Changing a nanobody against a putative nickel-responsive regulator

The target is a putative nickel-responsive regulator from Pseudomonadota, possibly just one domain of it. The site covers a helix bearing charged and aromatic side chains, along with neighbouring loops and strands. Every structure and outcome here is computed, so what I say about binding is prediction rather than measurement.

Target sequence: MQRMTITLDDDLAAELDAFIERTGALSRSEAIRDLVRTGLANRMDGPEEASCFGVISYAIDQSMRNLASRIPQSRMNRHDQTIASLSVPLDHSTTIDVVVMRGRLGDVSSYAEKLFFERGVLHGNLGLIPVAEDETPHVHHDGEEHPHTHLRVRPAF

Starting nanobody: QVQLVESGGGLVQAGGSLRLSCAASGYTSSIYYMGWFRQAPGKEREGVAAMNLKTGGMLYADSVKGRFTISRDKGKNTVYLQMDSLKPEDTATYYCAASTNKYSFYSLLQWGQGTQVTVSS

Backbone model:
């Protein structure tokens, strides 16, 4: 266990105290540990090559785009790394999309960053799920044993 | 907590160039993006260009690709927008903005005061 001393300006200290009161934290130290843990878990920190799934959600309003930059509905969620997708129409020009991708952290993040900058894309959000590959032999119900690659969800990158 | 100071606006003839700068100060460690929006009278504020300060990645609106270039000073929280081949439709108030959102320049924005760019025909 390491002990640390920190100083907070008055505004930040007031925010911390409001957080403690709102959440019922048992101590200032516990609240700080929880906030630091949450902040570290929410960062994009990880090797660019790390395996992950990306869950991407957004609304897109094609009426806000010129005709040359519009994306056909049939291609809205077509990307080489897309595993699953859905589109919910709100009207003739607007959909809510969810896309699940699998890939390297760098590729998934870069794709989302560029998508969210497109005009007419609103409320873009990227959730990352770190994974690792495991190879474990299995015996299928057909009786044949052979190795399978399995994905395991990791707690962090 | 973050202060943004932009400069470099002005009046220029069509086809000319301007360079905007924006310096960030204060608590800057949480900033993921710096860049510019613009707003012409009677129009919505729109994103122009942004840089991911963690990766160096650059983002451009379609209307400015090939004409505008965003850059930064190494080791500083100052970004520049070089605006070349300016057109009358680029006339707007340009706002520097900083975002603490990991994935989107458009979210969690802090704004500068704005600088006027006027392109005459």
């Amino acid at each position: 266990m390491q002990r640390m001393t920190i100083t907070l300006d008055d505004d930040l200290a007031a925010e911390l105290d409001a957080f403690i009161e709102r959440t019922g934290a048992l101590s200032r130290s516990e609240a700080i540990r929880d906030l630091v843990r949450t902040g570290l878990a929410n960062r994009m920190d990880g090797p660019e090559e790390a395996s992950c799934f990306g869950v991407i959600s957004y609304a897109i309003d094609q009426s806000m785009r010129n005709l040359a930059s519009r994306i056909p509905q049939s291609r809205m969620n077509r990307h080489d790394q897309t595993i699953a997708s859905l589109s919910v129409p709100l009207d003739h020009s607007t959909t809510i999309d969810v896309v699940v991708m699998r890939g390297r952290l760098g590729d998934v993040s870069s794709y989302a960053e560029k998508l969210f900058f497109e005009r007419g894309v609103l409320h873009g959000n990227l959730g990352l799920i770190p994974v690792a590959e495991d190879e474990t032999p299995h015996v299928h119900h057909d009786g044949e044993e052979h190795p399978h690659t399995h994905l395991r969800v990791r707690p962090a990158f | 907590q973050v202060q943004l100071v932009e400069s470099g606006g002005g009046l220029v003839q069509a086809g000319g160039s301007l360079r905007l700068s924006c310096a960030a100060s204060g608590y800057t460690s949480s900033i993921y993006y710096m860049g510019w929006f613009r707003q012409a009278p009677g129009k919505e504020r729109e994103g122009v260009a942004a840089m991911n300060l963690k990766t160096g990645g650059m983002l451009y609106a379609d209307s400015v690709k090939g004409r505008f270039t965003i850059s930064r000073d190494k080791g500083k929280n100052t970004v520049y927008l070089q605006m070349d081949s300016l057109k009358p439709e680029d006339t707007a108030t340009y706002y520097c903005a900083a975002s603490t959102n990991k994935y989107s320049f458009y979210s969690l924005l802090q704004w500068g005061q704005g600088t006027q760019v006027t392109v005459s025909s």

Numbering runs sequentially along each chain, with no antibody scheme. At the start, the binder's Tyr33 and Asn52 hydrogen-bond to target Glu113, and its Leu59 lies against target Glu113, Lys114 and Phe117. Its CDR3 residues 103 to 106 cover target Phe116, Phe117 and Leu126. Each variant is built on and compared with the best design so far, the baseline.

The Gly57 to Arg variant, in CDR2, is predicted to leave the binder better able to bind. Glycine has no stable contact, whereas arginine forms salt bridges with target Glu48 and Glu113, hydrogen-bonds to Ser109, and rests against Ser110 and Glu113. A long, positive side chain appears well matched to this acidic patch. Arg57 joins the baseline.

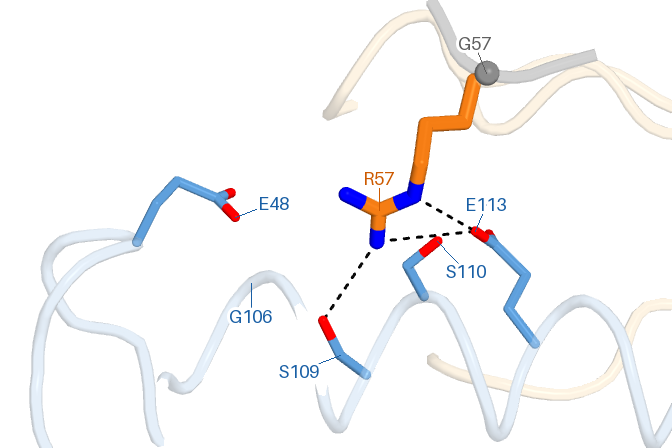
Gly57 to Arg near target Glu48, Ser109, Ser110 and Glu113, with the old side chain gray, the new one orange and target residues blue. In every panel, a dashed line is a polar contact in that particular model; only those that persist from model to model count as bonds in the text.

Introducing Tyr106 to Lys in CDR3 increases predicted affinity. Tyrosine lies against target Phe117 and hydrogen-bonds to its backbone. Lysine touches both Phe116 and Phe117 and bonds to the backbone of Phe116, Phe117, Glu118 and Val121. The helix ends here, and its exposed carbonyl oxygens probably welcome a positive amine. Binder Tyr33 stops packing against Glu113, but Lys106 is carried forward.

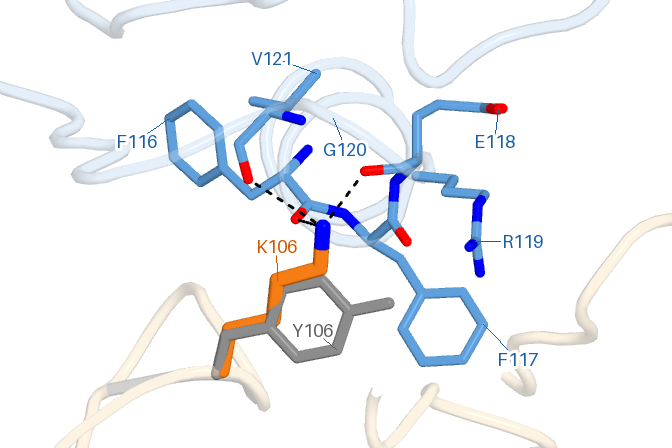
Tyr106 to Lys beside target residues Phe116 through Val121.

For Tyr33 to Arg in CDR1, with Leu59 to Tyr in CDR2 and Ser104 to Trp in CDR3, predicted affinity is sharply down. The originals contact target Glu113, Lys114, Phe116 and Phe117, but the variant has no reliable docked position. Crowding is plausible, though no single change can be blamed.

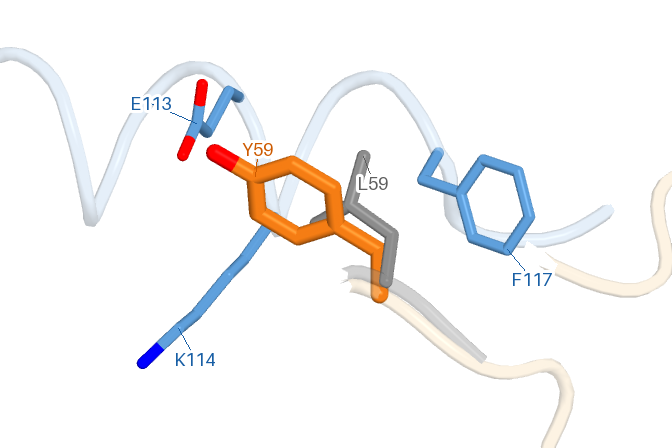
Leu59 to Tyr, laid onto the earlier design's pose, with target Glu113, Lys114 and Phe117.

Combining Asn52 to Phe in CDR2 with Tyr103 to Leu and Ser104 to Gly is expected to leave the binder far less able to bind. Asn52 bonds to target Glu113, Tyr103 spans Ser109, Phe116, Leu126 and Leu128, and Ser104 touches Phe116. The variant cannot be placed with confidence. Losing a hydrogen bond while shrinking the CDR3 surface may explain that.

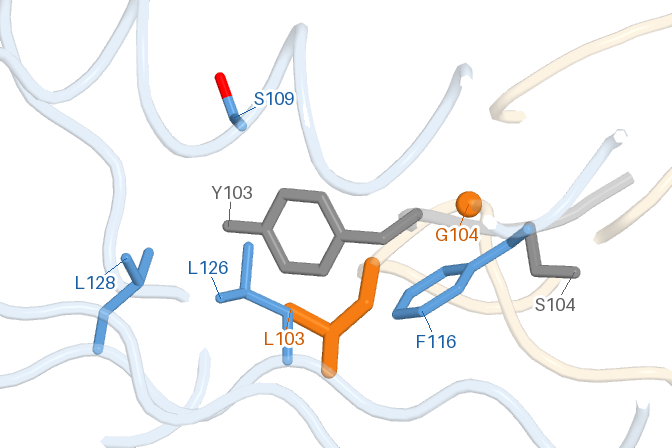
Tyr103 to Leu and Ser104 to Gly, laid onto the earlier design's pose, with target Ser109, Phe116, Leu126 and Leu128.

Introducing Ala50 to Glu in CDR2 greatly decreases predicted affinity. Alanine only grazes target Phe117, yet replacing it is enough to leave the docking uncertain. My inference is that a larger, negative side chain fits badly beside that ring and the acidic Glu113.

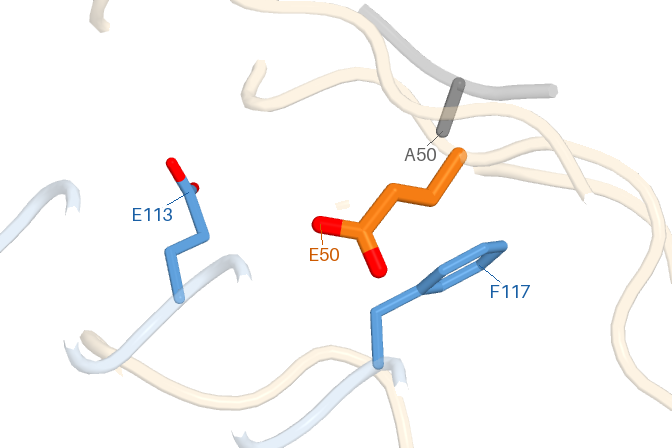
Ala50 to Glu near target Glu113 and Phe117.

With Thr55 to Arg and Arg57 to Tyr in CDR2, plus Ser104 to Ile, predicted affinity is far down. Thr55 only brushes target Glu48, and Ser104 touches Phe116. No dependable complex emerges. Tyrosine cannot reproduce the salt bridges of Arg57, which makes it a suspect, but the other changes may matter too.

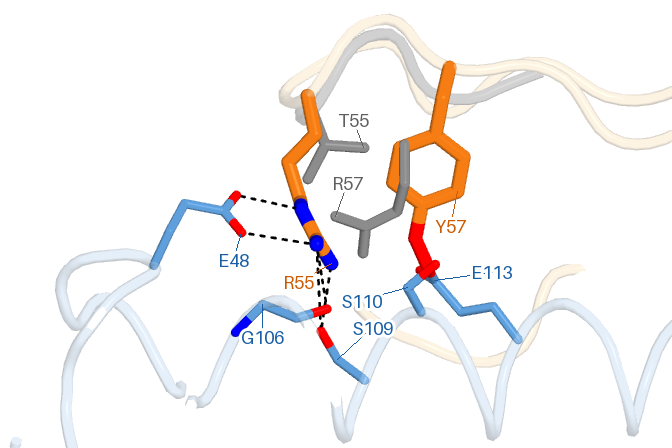
Arg57 to Tyr and Thr55 to Arg, with target Glu48, Ser109, Ser110 and Glu113.

The Lys106 to Gly variant is predicted to be less able to bind. The lysine's backbone hydrogen bonds and its contact with target Phe116 and Phe117 disappear, and glycine offers nothing lasting in return. Binder Tyr33 packs against Glu113 again, apparently without making up the loss. Lys106 stays.

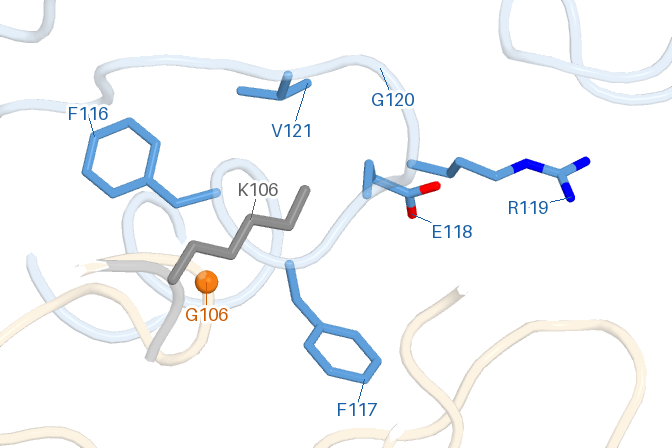
Lys106 to Gly beside target residues Phe116 through Val121.

Introducing Arg57 to Asn, Leu59 to Asp and Tyr103 to Gln greatly decreases predicted affinity. Together they remove the charge facing target Glu48 and Glu113, the hydrocarbon against Phe117, and the ring over Leu126 and Leu128. The model finds no convincing way to dock the variant, and the individual costs cannot be separated.

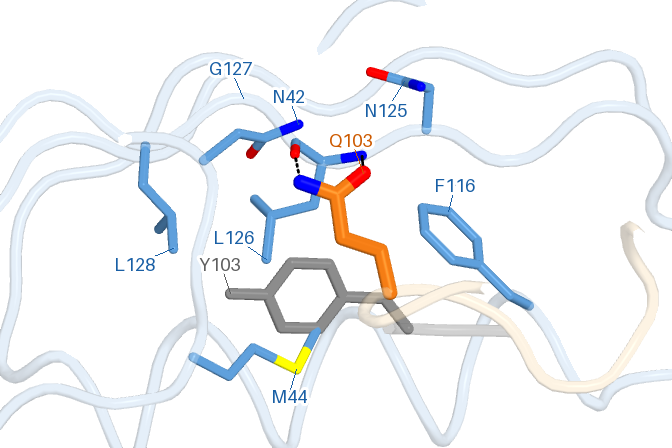
Tyr103 to Gln among target residues including Phe116, Leu126 and Leu128.

For Arg57 to Lys, with Ser104 to Tyr and Phe105 to Trp in CDR3, predicted affinity is down. Lys57 trades the arginine's salt bridges for a hydrogen bond to target Ser110. Tyr104 keeps Phe116, reaches Leu122, His123 and Gly124, and bonds to the His123 backbone, while Trp105 stays on Phe117. Elsewhere, binder Lys102 loses its bond to the target Arg43 backbone, and binder Leu59 and Lys106 lose some packing. Positive charge alone may not suffice at 57, although this combination cannot prove it.

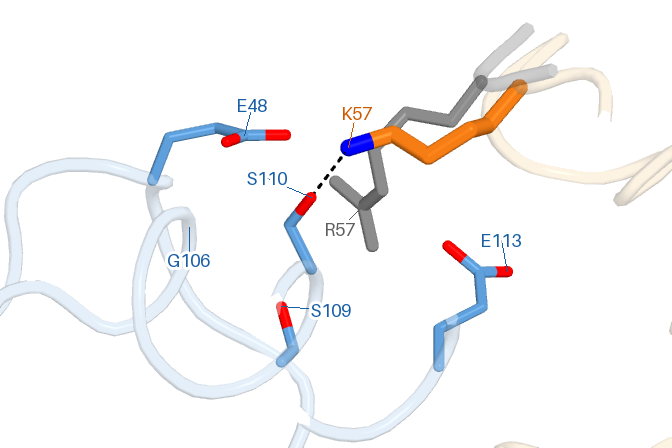
Arg57 to Lys with target Glu48, Ser109, Ser110 and Glu113.

The variant with Tyr33 to Asn, Leu59 to His and Lys106 to Asp is expected to be much less able to bind. Asn33 loses the bond to target Glu113, though His59 makes one, shifting its packing from Phe117 toward Ser110. Asp106 merely touches Leu122, and a carboxylate cannot donate hydrogen bonds to carbonyls as lysine does. The salt bridge from binder framework Glu46 to target Arg119 also goes. Several of these losses could contribute.

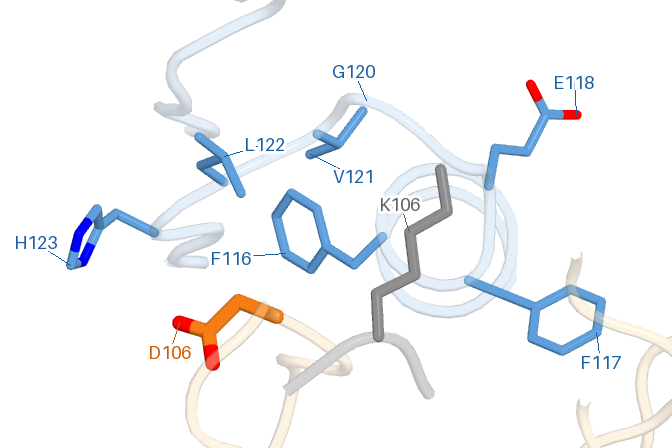
Lys106 to Asp near target Phe116, Phe117, Glu118, Val121 and Leu122.

Introducing Leu59 to Gly alone greatly decreases predicted affinity. Leucine lies across target Glu113, Lys114 and Phe117, and without it there is no trustworthy placement. It probably supplies essential nonpolar cover for this helix face, though glycine may also loosen the binder's own backbone.

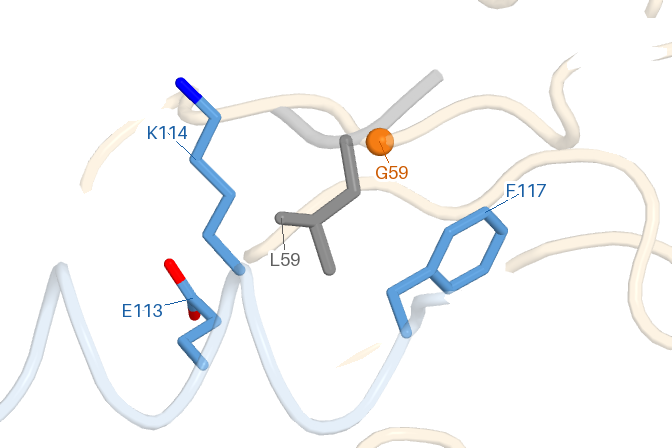
Leu59 to Gly facing target Glu113, Lys114 and Phe117.

With Lys106 to Trp, predicted affinity is down. Tryptophan still lies against target Phe116 and Phe117, but swaps the lysine's hydrogen bonds for one to the Glu113 backbone. The binder shifts, gaining some packing elsewhere while its Arg57 and Tyr103 lose contacts with target Ser109. Aromatic bulk seems a poor substitute for the amine.

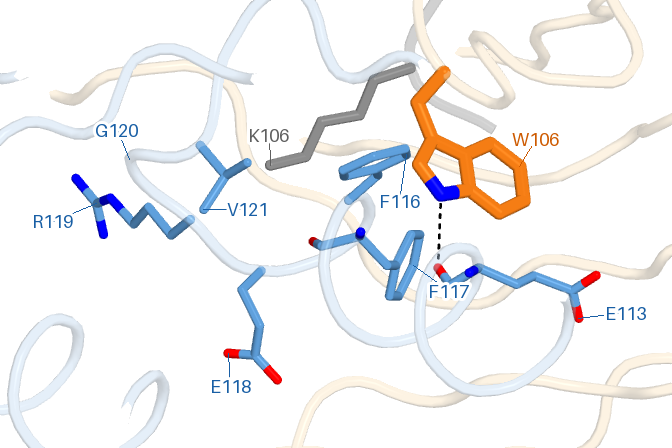
Lys106 to Trp with target Glu113 and Phe116 through Val121.

The Ser104 to Asn variant is predicted to be better able to bind. Asparagine keeps the serine's contact with target Phe116 and adds a hydrogen bond to the Gly124 backbone, presumably thanks to the extra reach of its amide. Binder Lys106 gives up its packing on Phe116 and its bond to Phe117, but the trade appears worthwhile. Asn104 enters the baseline.

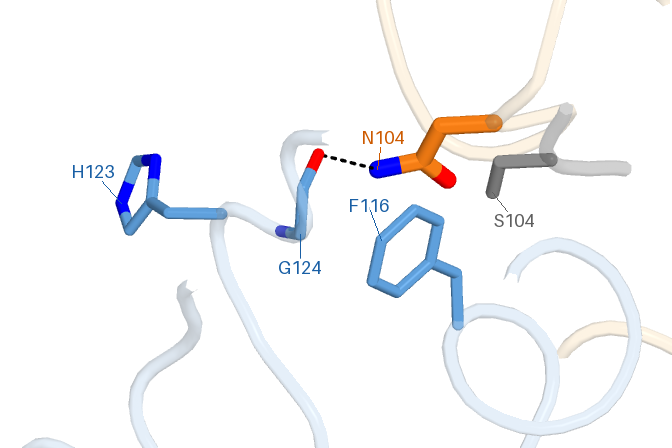
Ser104 to Asn beside target Phe116, His123 and Gly124.

Introducing Lys102 to Arg in CDR3 leaves predicted affinity about unchanged. Both residues form a salt bridge with target Asp45 and a hydrogen bond to the Met44 backbone. Arginine adds some packing on those residues without a clear benefit, so either positive side chain seems to serve. The baseline keeps lysine.

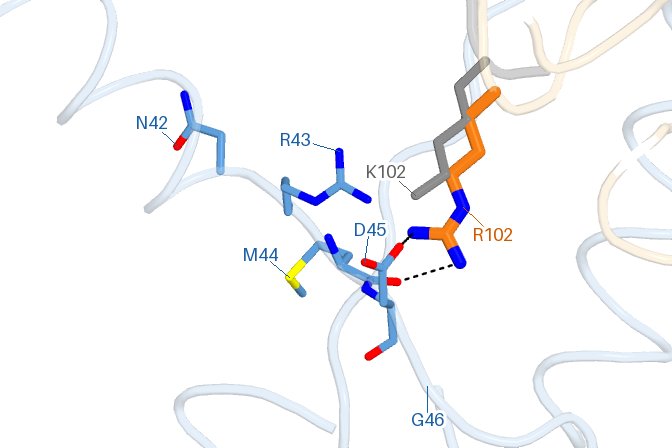
Lys102 to Arg along target residues Asn42 through Gly46.

For Lys106 to Leu, predicted affinity is down. Leucine retains the contact with target Phe117 but cannot bond to the backbone of Phe116, Glu118 and Val121. Binder Arg57 also loses its packing against Glu113. This suggests that the lysine's charged tip matters beyond what its hydrocarbon stem provides.

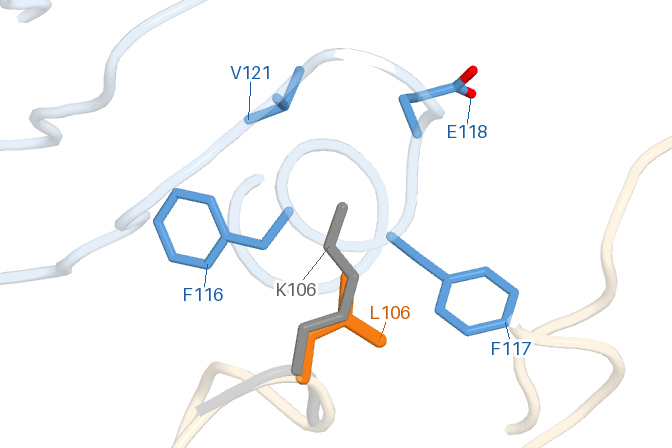
Lys106 to Leu with target Phe116, Phe117, Glu118 and Val121.

The Ser29 to Tyr variant, in CDR1, is expected to be about as able to bind as the baseline. Serine has no persistent contact, while tyrosine leans against target Arg43. That contact may be too peripheral to count for much, and the change is not kept.

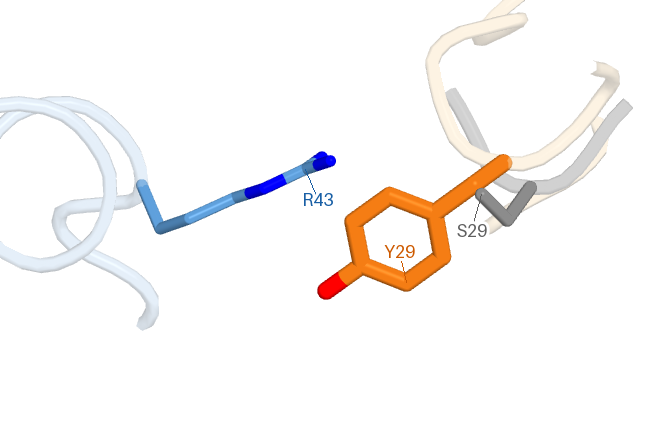
Ser29 to Tyr next to target Arg43.

Introducing Asn104 to Met greatly decreases predicted affinity. The contact with target Phe116 and the bond to Gly124 are lost, and methionine only skims Gly124 and Asn125. Binder Lys102 also loses its bond to the target Met44 backbone. A compact polar residue seems to suit this spot better than a long nonpolar one.

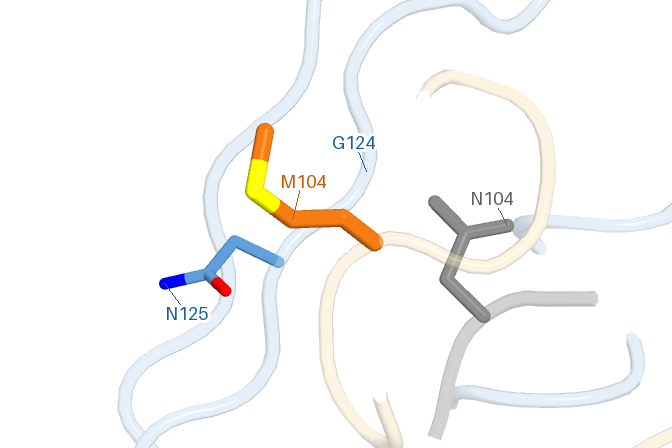
Asn104 to Met with target Gly124 and Asn125, the old binder laid onto the new pose.

With Ser29 to Leu, Tyr33 to Trp and Leu108 to Asp in CDR3, predicted affinity is up. Leu29 gains a hydrogen bond to target Arg43 through its own backbone. Trp33 packs against Glu113 instead of hydrogen-bonding to it, and binder Tyr103 now touches Glu113 too, while binder Asn52 loses its bond and Arg57 its packing there. Position 108 has no lasting target contact before or after. The contacts do not clearly explain the gain, and no one change can take the credit. All three are kept.

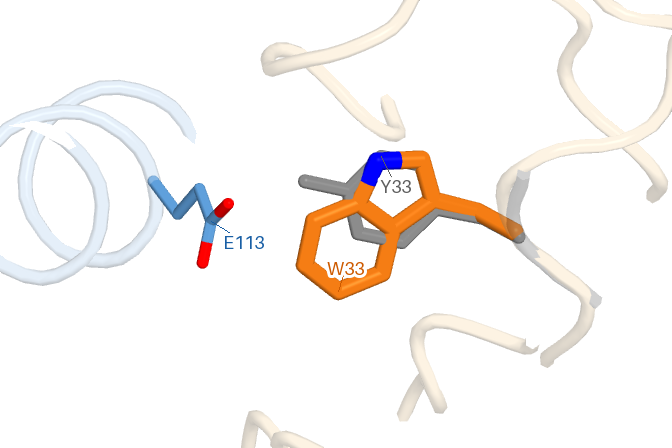
Tyr33 to Trp against target Glu113.

That variant is the best overall, with a confidently modelled interface and much better predicted binding than the start. It carries Leu29, Trp33, Arg57, Asn104, Lys106 and Asp108.

Final nanobody: QVQLVESGGGLVQAGGSLRLSCAASGYTLSIYWMGWFRQAPGKEREGVAAMNLKTGRMLYADSVKGRFTISRDKGKNTVYLQMDSLKPEDTATYYCAASTNKYNFKSDLQWGQGTQVTVSS

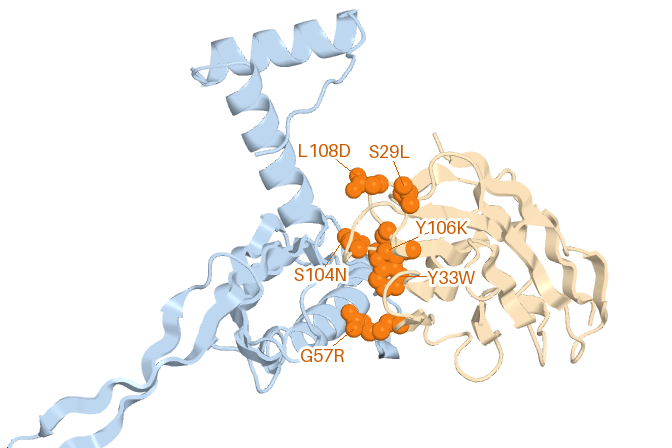
The whole final complex, with the target pale blue, the binder pale orange and side chains that differ from the start as orange spheres.

So what does this target want? The predictions favor arginine at binder position 57, bridging target Glu48 and Glu113, and lysine at 106, bonding to the backbone where the helix ends. They favor leucine at 59 against the helix face, asparagine at 104 reaching the Gly124 backbone, and either lysine or arginine at 102 beside Asp45. The best design also has aromatic rings at 33, 103 and 105, facing target Glu113, Leu126 with Leu128, and Phe117 respectively, though these positions are never changed in isolation.

The predictions argue against glutamate at binder position 50, glycine at 59, methionine at 104, and glycine, leucine or aromatic residues at 106. Extra packing alone, as with Tyr29 or Arg102, brings no clear computed benefit. The clearest predicted gains come from placing a positive charge or hydrogen-bond donor within reach of a target carboxylate or backbone, while keeping the nonpolar cover over Phe117.